# Side-chain replacements in a minibinder against Schistocerca NATD1

Target, the Schistocerca protein NATD1: MLRRSARILARTVKPNASTTAIMQFSTDALEVSHDKSVKEFFITLGKERAVLQYDEDACGVVDLLHTEVPSIFQGKGVGRILAKAAFDYVHNNELKMKLTCDYLQKAIDSFPEYKKIVVN

Starting binder: NEILRFFIRMVRNVKYFPYEVRRRFRYFYRRYEEGGEAELERYIRRNPSSFRALYERYYYYFLALQ

In silico complex, binder last:
């Protein structure tokens, strides 16, 4: 198949009443990268980058420090996508996490299954 | 206030310090570069937990360097 509908991208209007058939969802174009050397999760769009910064201590606690989402990313669910990537990483590596990031203190309510790995 | 003034001083000086310190202050420093103390203060108010963690983490480090 091919060109025209190979992917779903960005949730903009419409062409035809059925938005899912022709829309390229932004999530298909917004892959989360994880760079362990600089301790960040990020999404790049053009020259802009949305970032979640963390640290990891010697005791297996990941401190999720800060999230910065530039305005170009607004309305695309990017903060939630970054949060899920970070929470999945902590969970899948059998670690614990601290939610220092102001955004993540709110975002965790959308992932109640991960509340058990949060420490203070 | 004294805490806010000390934190602003930490942000103003962060570029002279090691990568790990600069990395943690990056977005606070960027707001200071873009809009000075006023913009940084607004950013602090939007990010109180991040602000407090940075202040507590690095308070004594910066105090010793004064």
């Amino acid at each position: 198949m091919l060109r025209r509908s190979a992917r779903i991208l960005a949730r903009t209007v419409k062409p035809n009443a059925s938005t899912t058939a022709i829309m390229q969802f932004s999530t298909d174009a917004l892959e989360v990268s994880h760079d362990k050397s600089v301790k960040e999760f990020f999404i790049t769009l053009g020259k802009e980058r949305a970032v979640l910064q963390y640290d990891e201590d010697a005791c297996g606690v990941v401190d999720l420090l800060h999230t910065e989402v530039p305005s170009i990313f607004q309305g695309k669910g990017v903060g939630r996508i970054l949060a899920k990537a970070a929470f999945d990483y902590v969970h899948n590596n059998e670690l614990k996490m601290k939610l220092t990031c102001d955004y993540l203190q709110k975002a965790i309510d959308s992932f109640p299954e991960y509340k058990k790995i949060v420490v203070n | 206030n004294e805490i806010l003034r000390f934190f602003i001083r930490m942000v103003r000086n962060v570029k002279y310090f090691p990568y790990e310190v600069r990395r943690r202050f990056r977005y606070f420093y960027r707001r200071y570069e873009e809009g000075g103390e006023a913009e940084l203060e607004r950013y602090i108010r939007r990010n109180p937990s991040s602000f407090r963690a940075l202040y507590e983490r690095y308070y004594y480090y910066f105090l010793a360097l004064q």

All structures and binding outcomes here are computed predictions, not laboratory measurements.

(1) Judged against the starting binder, the p.Glu2Pro/p.Ser50Tyr mutant has a firmer predicted hold on the target and becomes the current lead. In binder helix 4, Tyr50 trades serine's side-chain hydrogen bonds for packing against target Leu65 and His66, keeping its backbone bond to Asp102. Position 2 has no steady target contact before or after. Better packing is a plausible cause, but neither replacement is tested alone.

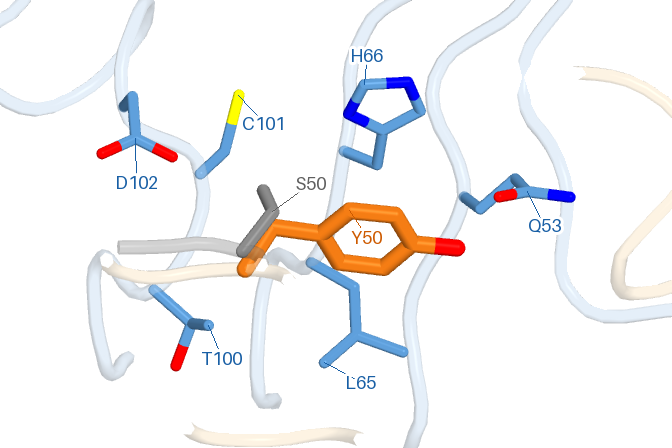
Binder p.Ser50Tyr, old side chain gray and new orange, with target residues including Leu65, His66 and Asp102 in blue. In every panel, a dashed line is a polar contact in that particular model; the text follows the consensus of the predictions, so the two can differ.

(2) The pair p.Arg23Lys/p.Arg24Gln seems to diminish predicted affinity relative to the current lead. In binder helix 2, Lys23 stays against target Val38 but loses the salt bridge to Glu40. Gln24 gives up a salt bridge to target Asp55 and hydrogen bonds to the nearby backbone, only grazing Gln53 and Leu65. The lost charge pairing may explain the decline.

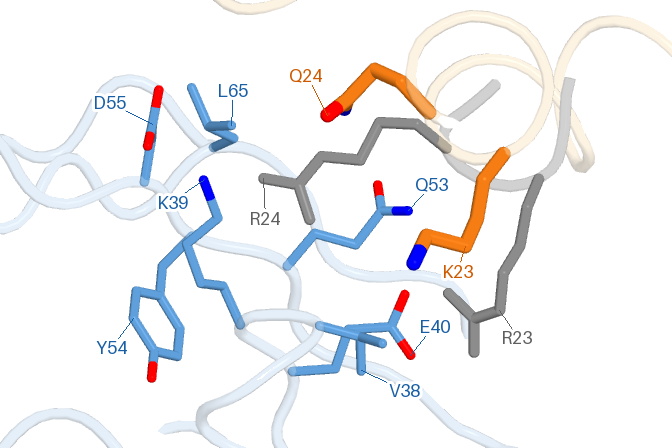
Binder p.Arg23Lys/p.Arg24Gln beside target Val38, Lys39, Glu40 and Asp55.

(3) For p.Tyr50Thr, the computed verdict is beneficial, and this mutant, still carrying Pro2, becomes the current lead. Thr50 keeps the packing against target Leu65 and His66 while restoring hydrogen bonds to His66 and the Leu65 backbone. With both a methyl and a hydroxyl, threonine appears to combine tyrosine's packing with much of serine's bonding.

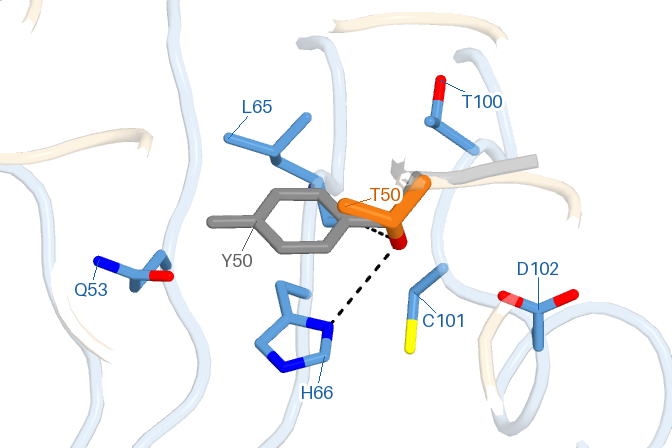
Binder p.Tyr50Thr with target Leu65, His66 and Asp102.

(4) The replacement p.Leu54Lys seems to hurt modelled binding severely. Leu54, in binder helix 4, rests against target Leu65, whereas lysine hydrogen-bonds to Gln53 and His66. The new bonds probably cannot repay the cost of exchanging a hydrophobic contact for a charge within the interface.

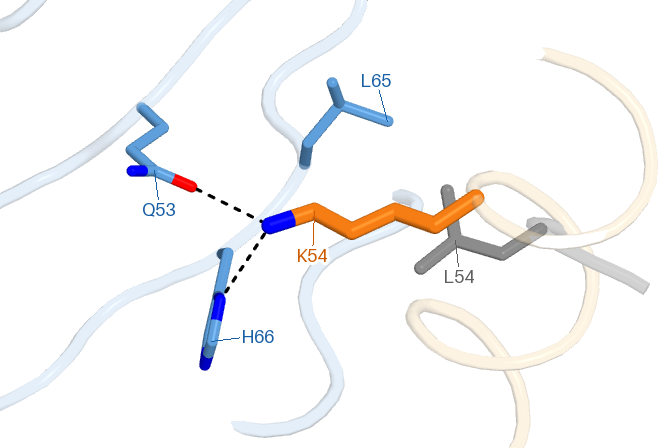
Binder p.Leu54Lys near target Gln53, Leu65 and His66.

(5) Introducing p.Arg23Gln/p.Arg24Gln yields a binder predicted to grip far less firmly than the current lead. Both arginines form salt bridges with target Asp55, and Arg23 also bonds to the backbone of target Val38 and Tyr54. Gln23 keeps only a backbone bond to target Gln53, while Gln24 retains its packing and hydrogen-bonds to Asp55. Neutral amides appear to be poor substitutes beside this carboxylate.

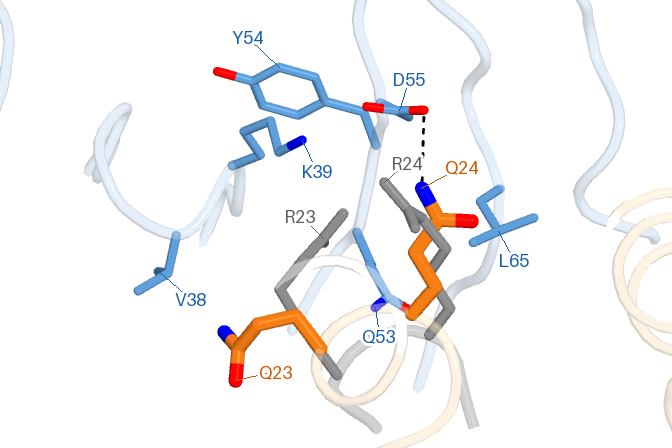
Binder p.Arg23Gln/p.Arg24Gln with target Val38, Gln53, Tyr54 and Asp55.

(6) Against the current lead, the p.Arg46Lys mutant's predicted hold is neither firmer nor looser, and the replacement is not kept. Either side chain at this position in binder helix 3 only brushes target Asp102, so a swap that preserves charge presumably has little to disturb.

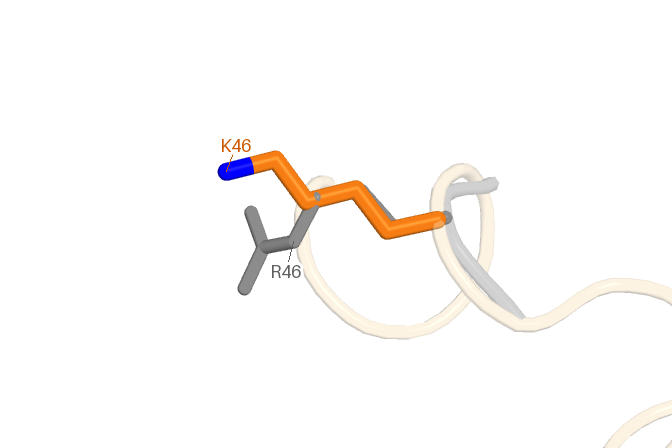
Binder p.Arg46Lys, with no target residue near enough to draw.

(7) The pair p.Arg31Phe/p.Ser49Lys appears to diminish computed affinity greatly. In binder helix 2, Phe31 cannot maintain arginine's salt bridge to target Glu68. In helix 4, Lys49 lies against target Asp102 and Gln105 but lacks serine's side-chain hydrogen bond to Asp102. Either loss could be responsible.

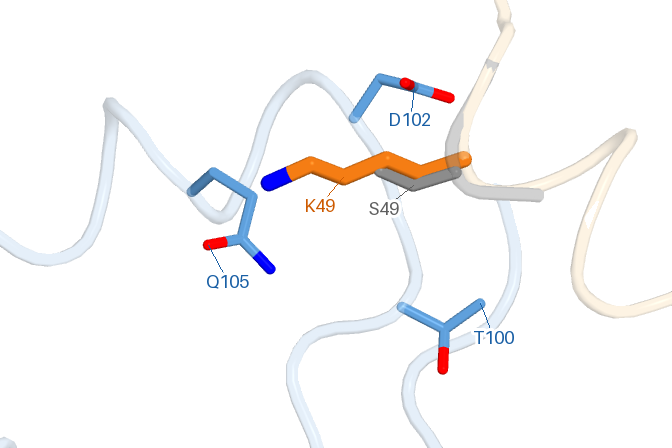
Binder p.Ser49Lys beside target Thr100, Asp102 and Gln105.

(8) The predicted verdict on p.Tyr27Gly/p.Arg57Thr is strongly detrimental. In the current lead, Tyr27 of helix 2 lies across target Val51, Gln53, His66 and Glu68, and Arg57 of helix 4 pairs with target Asp63. The mutant cannot be placed reliably on the target, so its contacts are unknown. Glycine removes a broad aromatic surface and may destabilize the helix, although its effect is not isolated.

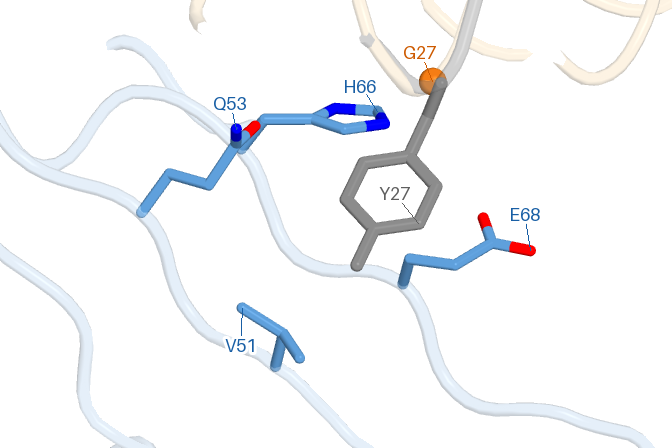
Binder p.Tyr27Gly, laid onto the current lead's pose, with target Val51, Gln53, His66 and Glu68.

(9) The combination p.Phe28Leu/p.Arg57Lys seems to hurt predicted binding. Phe28, in binder helix 2, lightly touches target His66, while Leu28 makes no lasting contact. Lys57 keeps the salt bridge to target Asp63 and adds one to Asp55. These contacts do not readily explain the decline.

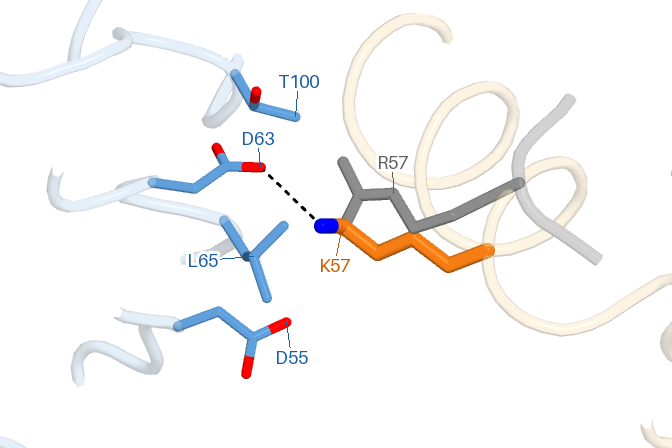
Binder p.Arg57Lys with target Asp55, Asp63, Leu65 and Thr100.

(10) With p.Leu54Ile, the binder is expected to grip less firmly than the current lead. Isoleucine is similarly hydrophobic but branches closer to the backbone, and the contact with target Leu65 disappears. Together with the lysine mutant, this suggests that binder position 54 needs leucine's shape as well as its nonpolar character.

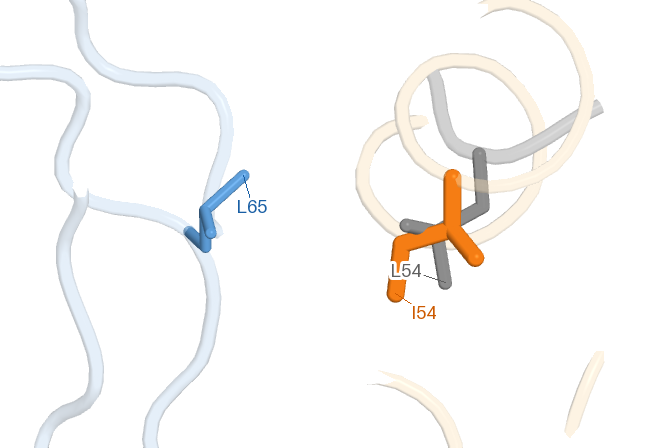
Binder p.Leu54Ile and target Leu65.

(11) Compared with the current lead, the p.Arg23Asn/p.Pro48Ile mutant has a much looser modelled hold. The short Asn23 loses arginine's hydrogen bonds and its salt bridge to target Asp55. At the start of binder helix 4, Ile48 loses proline's packing against target Asp102. The binder also shifts on the target, perhaps because separate anchors weaken together.

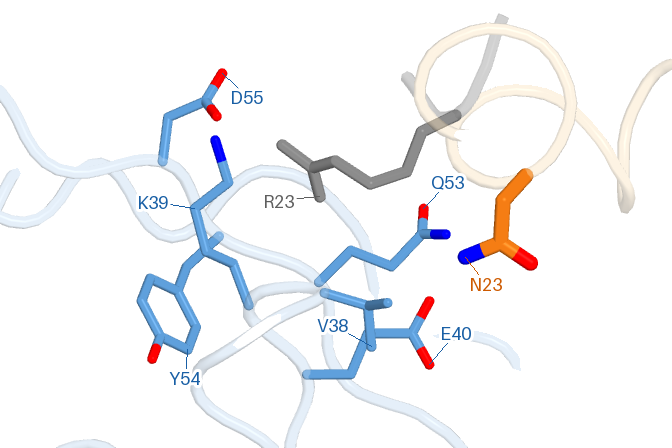
Binder p.Arg23Asn near target Val38, Glu40, Gln53 and Asp55.

(12) On its own, p.Arg57Lys seems to leave predicted affinity intact, and the current lead is retained. Here Lys57 has no steady target contact, so the salt bridge to target Asp63 looks dispensable. This also points to p.Phe28Leu as the likelier liability in mutant 9.

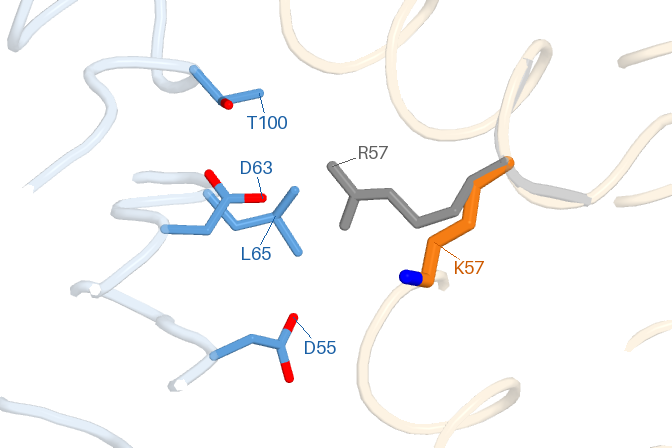
Binder p.Arg57Lys beside target Asp55, Asp63, Leu65 and Thr100.

(13) For p.Tyr43Lys, the computed verdict is severely detrimental. Tyr43, in binder helix 3, both packs against and hydrogen-bonds to target His66 and Glu68. Lysine holds neither, despite a charge that complements Glu68. Binder Tyr27, Asn47 and Thr50 also lose contacts, suggesting that the ring helps organize its neighbors.

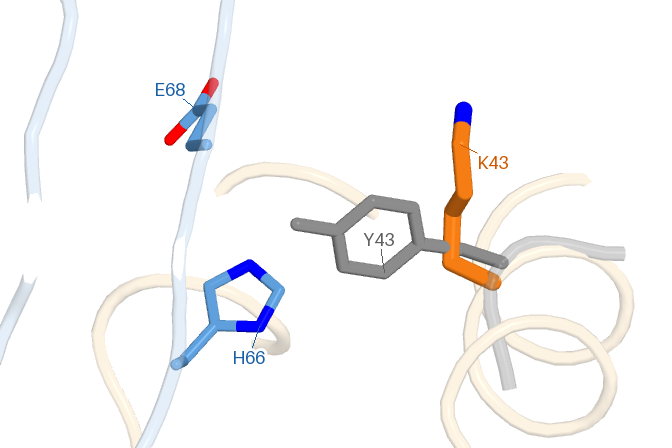
Binder p.Tyr43Lys with target His66 and Glu68.

(14) The pair p.Tyr43Phe/p.Ala53Gly appears to hurt modelled binding. Phe43 still meets target His66 but loses the hydrogen bonds and the contact with Glu68. Position 53, in binder helix 4, only skims target Thr100 before and after. The milder decline than with Lys43 fits a role for both ring and hydroxyl, though glycine may also loosen the helix.

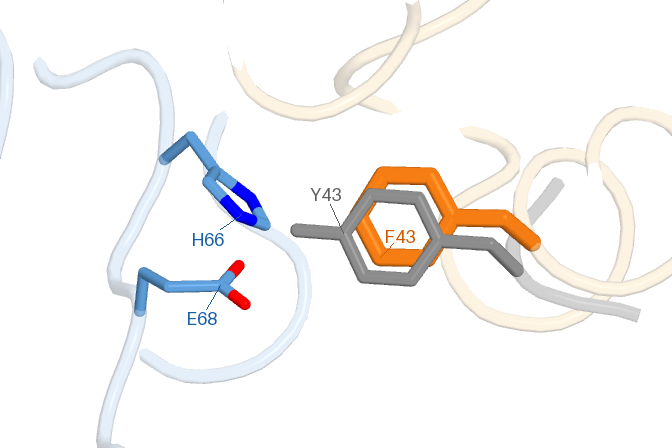
Binder p.Tyr43Phe with target His66 and Glu68.

(15) Introducing p.Ser49His/p.Ala53Leu gives a binder predicted to grip much less firmly than the current lead. His49 still bonds to target Asp102 but no longer to Gln105, and Leu53 presses against target Thr100. Meanwhile, binder Thr50 loses its hydrogen bond to target His66, and binder Leu54 parts from target Leu65. The added bulk may unseat helix 4.

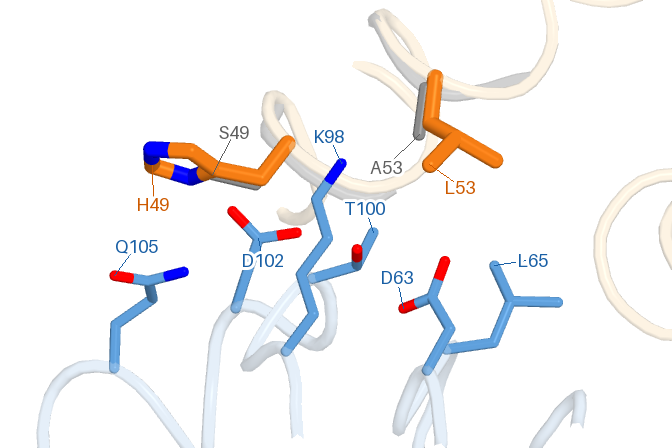
Binder p.Ser49His/p.Ala53Leu near target Leu65, Thr100, Asp102 and Gln105.

(16) Judged against the current lead, the p.Ser49Asn mutant's predicted hold is far looser. Asn49 keeps hydrogen bonds to target Asp102 and gains packing there and on Thr100, but loses the bond to Gln105. Lysine, histidine and asparagine each miss one of serine's bonds, suggesting that its small hydroxyl is particularly well placed to reach both partners.

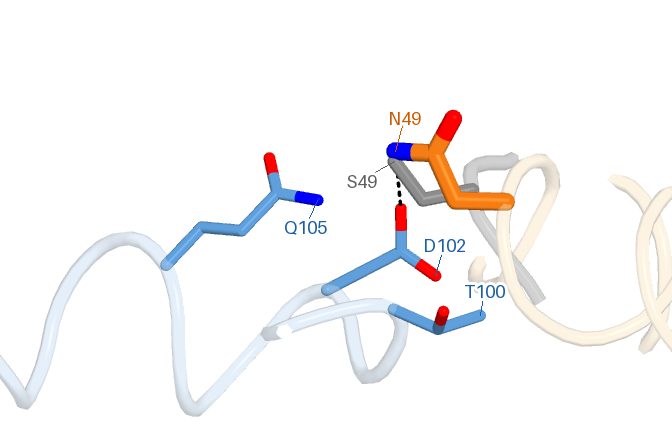
Binder p.Ser49Asn beside target Thr100, Asp102 and Gln105.

(17) The replacement p.Arg23Phe seems to diminish predicted affinity sharply. The ring settles against target Val38 and Glu40, but cannot form arginine's salt bridge to Asp55 or its bonds to the Val38 and Tyr54 backbone. Packing apparently cannot replace this polar network.

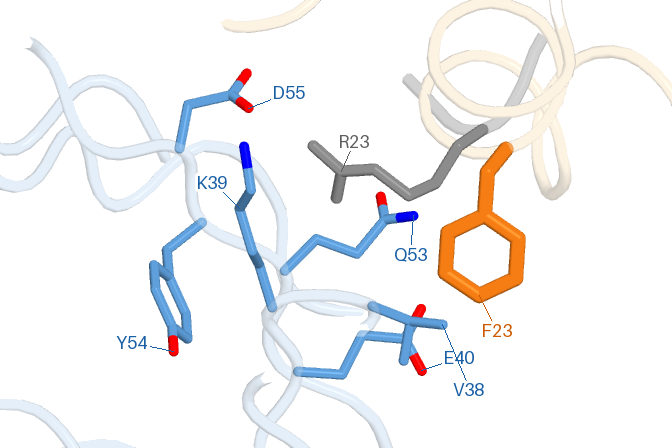
Binder p.Arg23Phe with target Val38, Glu40, Tyr54 and Asp55.

The best design overall is mutant 3, which carries p.Glu2Pro/p.Ser50Thr relative to the starting binder and is predicted to bind far better than it.

Final binder: NPILRFFIRMVRNVKYFPYEVRRRFRYFYRRYEEGGEAELERYIRRNPSTFRALYERYYYYFLALQ

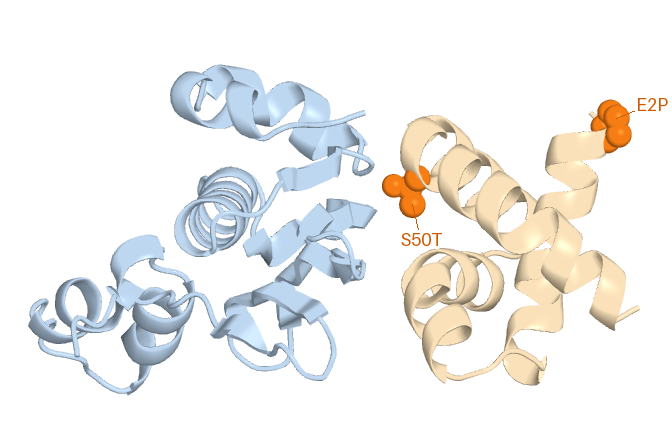
The final complex, with the target pale blue, the binder pale orange and the changed side chains, Pro2 and Thr50, as orange spheres.

The predictions favor a binder that packs against the NATD1 strand bearing Leu65, His66 and Glu68 and makes polar bonds with the surrounding acidic residues. On the binder, this means tyrosine at position 43, leucine at 54 and probably a large aromatic at 27. Position 50 does best with threonine, which both packs and hydrogen-bonds, and position 49 with serine, which links target Asp102 and Gln105. Position 23 favors arginine, which reaches target Asp55 and the nearby backbone. Binder Arg24, Phe28, Arg31 and Pro48 also look worth keeping, although the evidence comes from paired replacements. Binder positions 46 and 57 tolerate lysine.

The predictions disfavor removing the charge at binder position 23, stripping the rings from 27 or 43, enlarging 49, and placing lysine or isoleucine at 54. A new contact is not enough in itself, since several mutants gain one while losing others and have weaker predicted binding.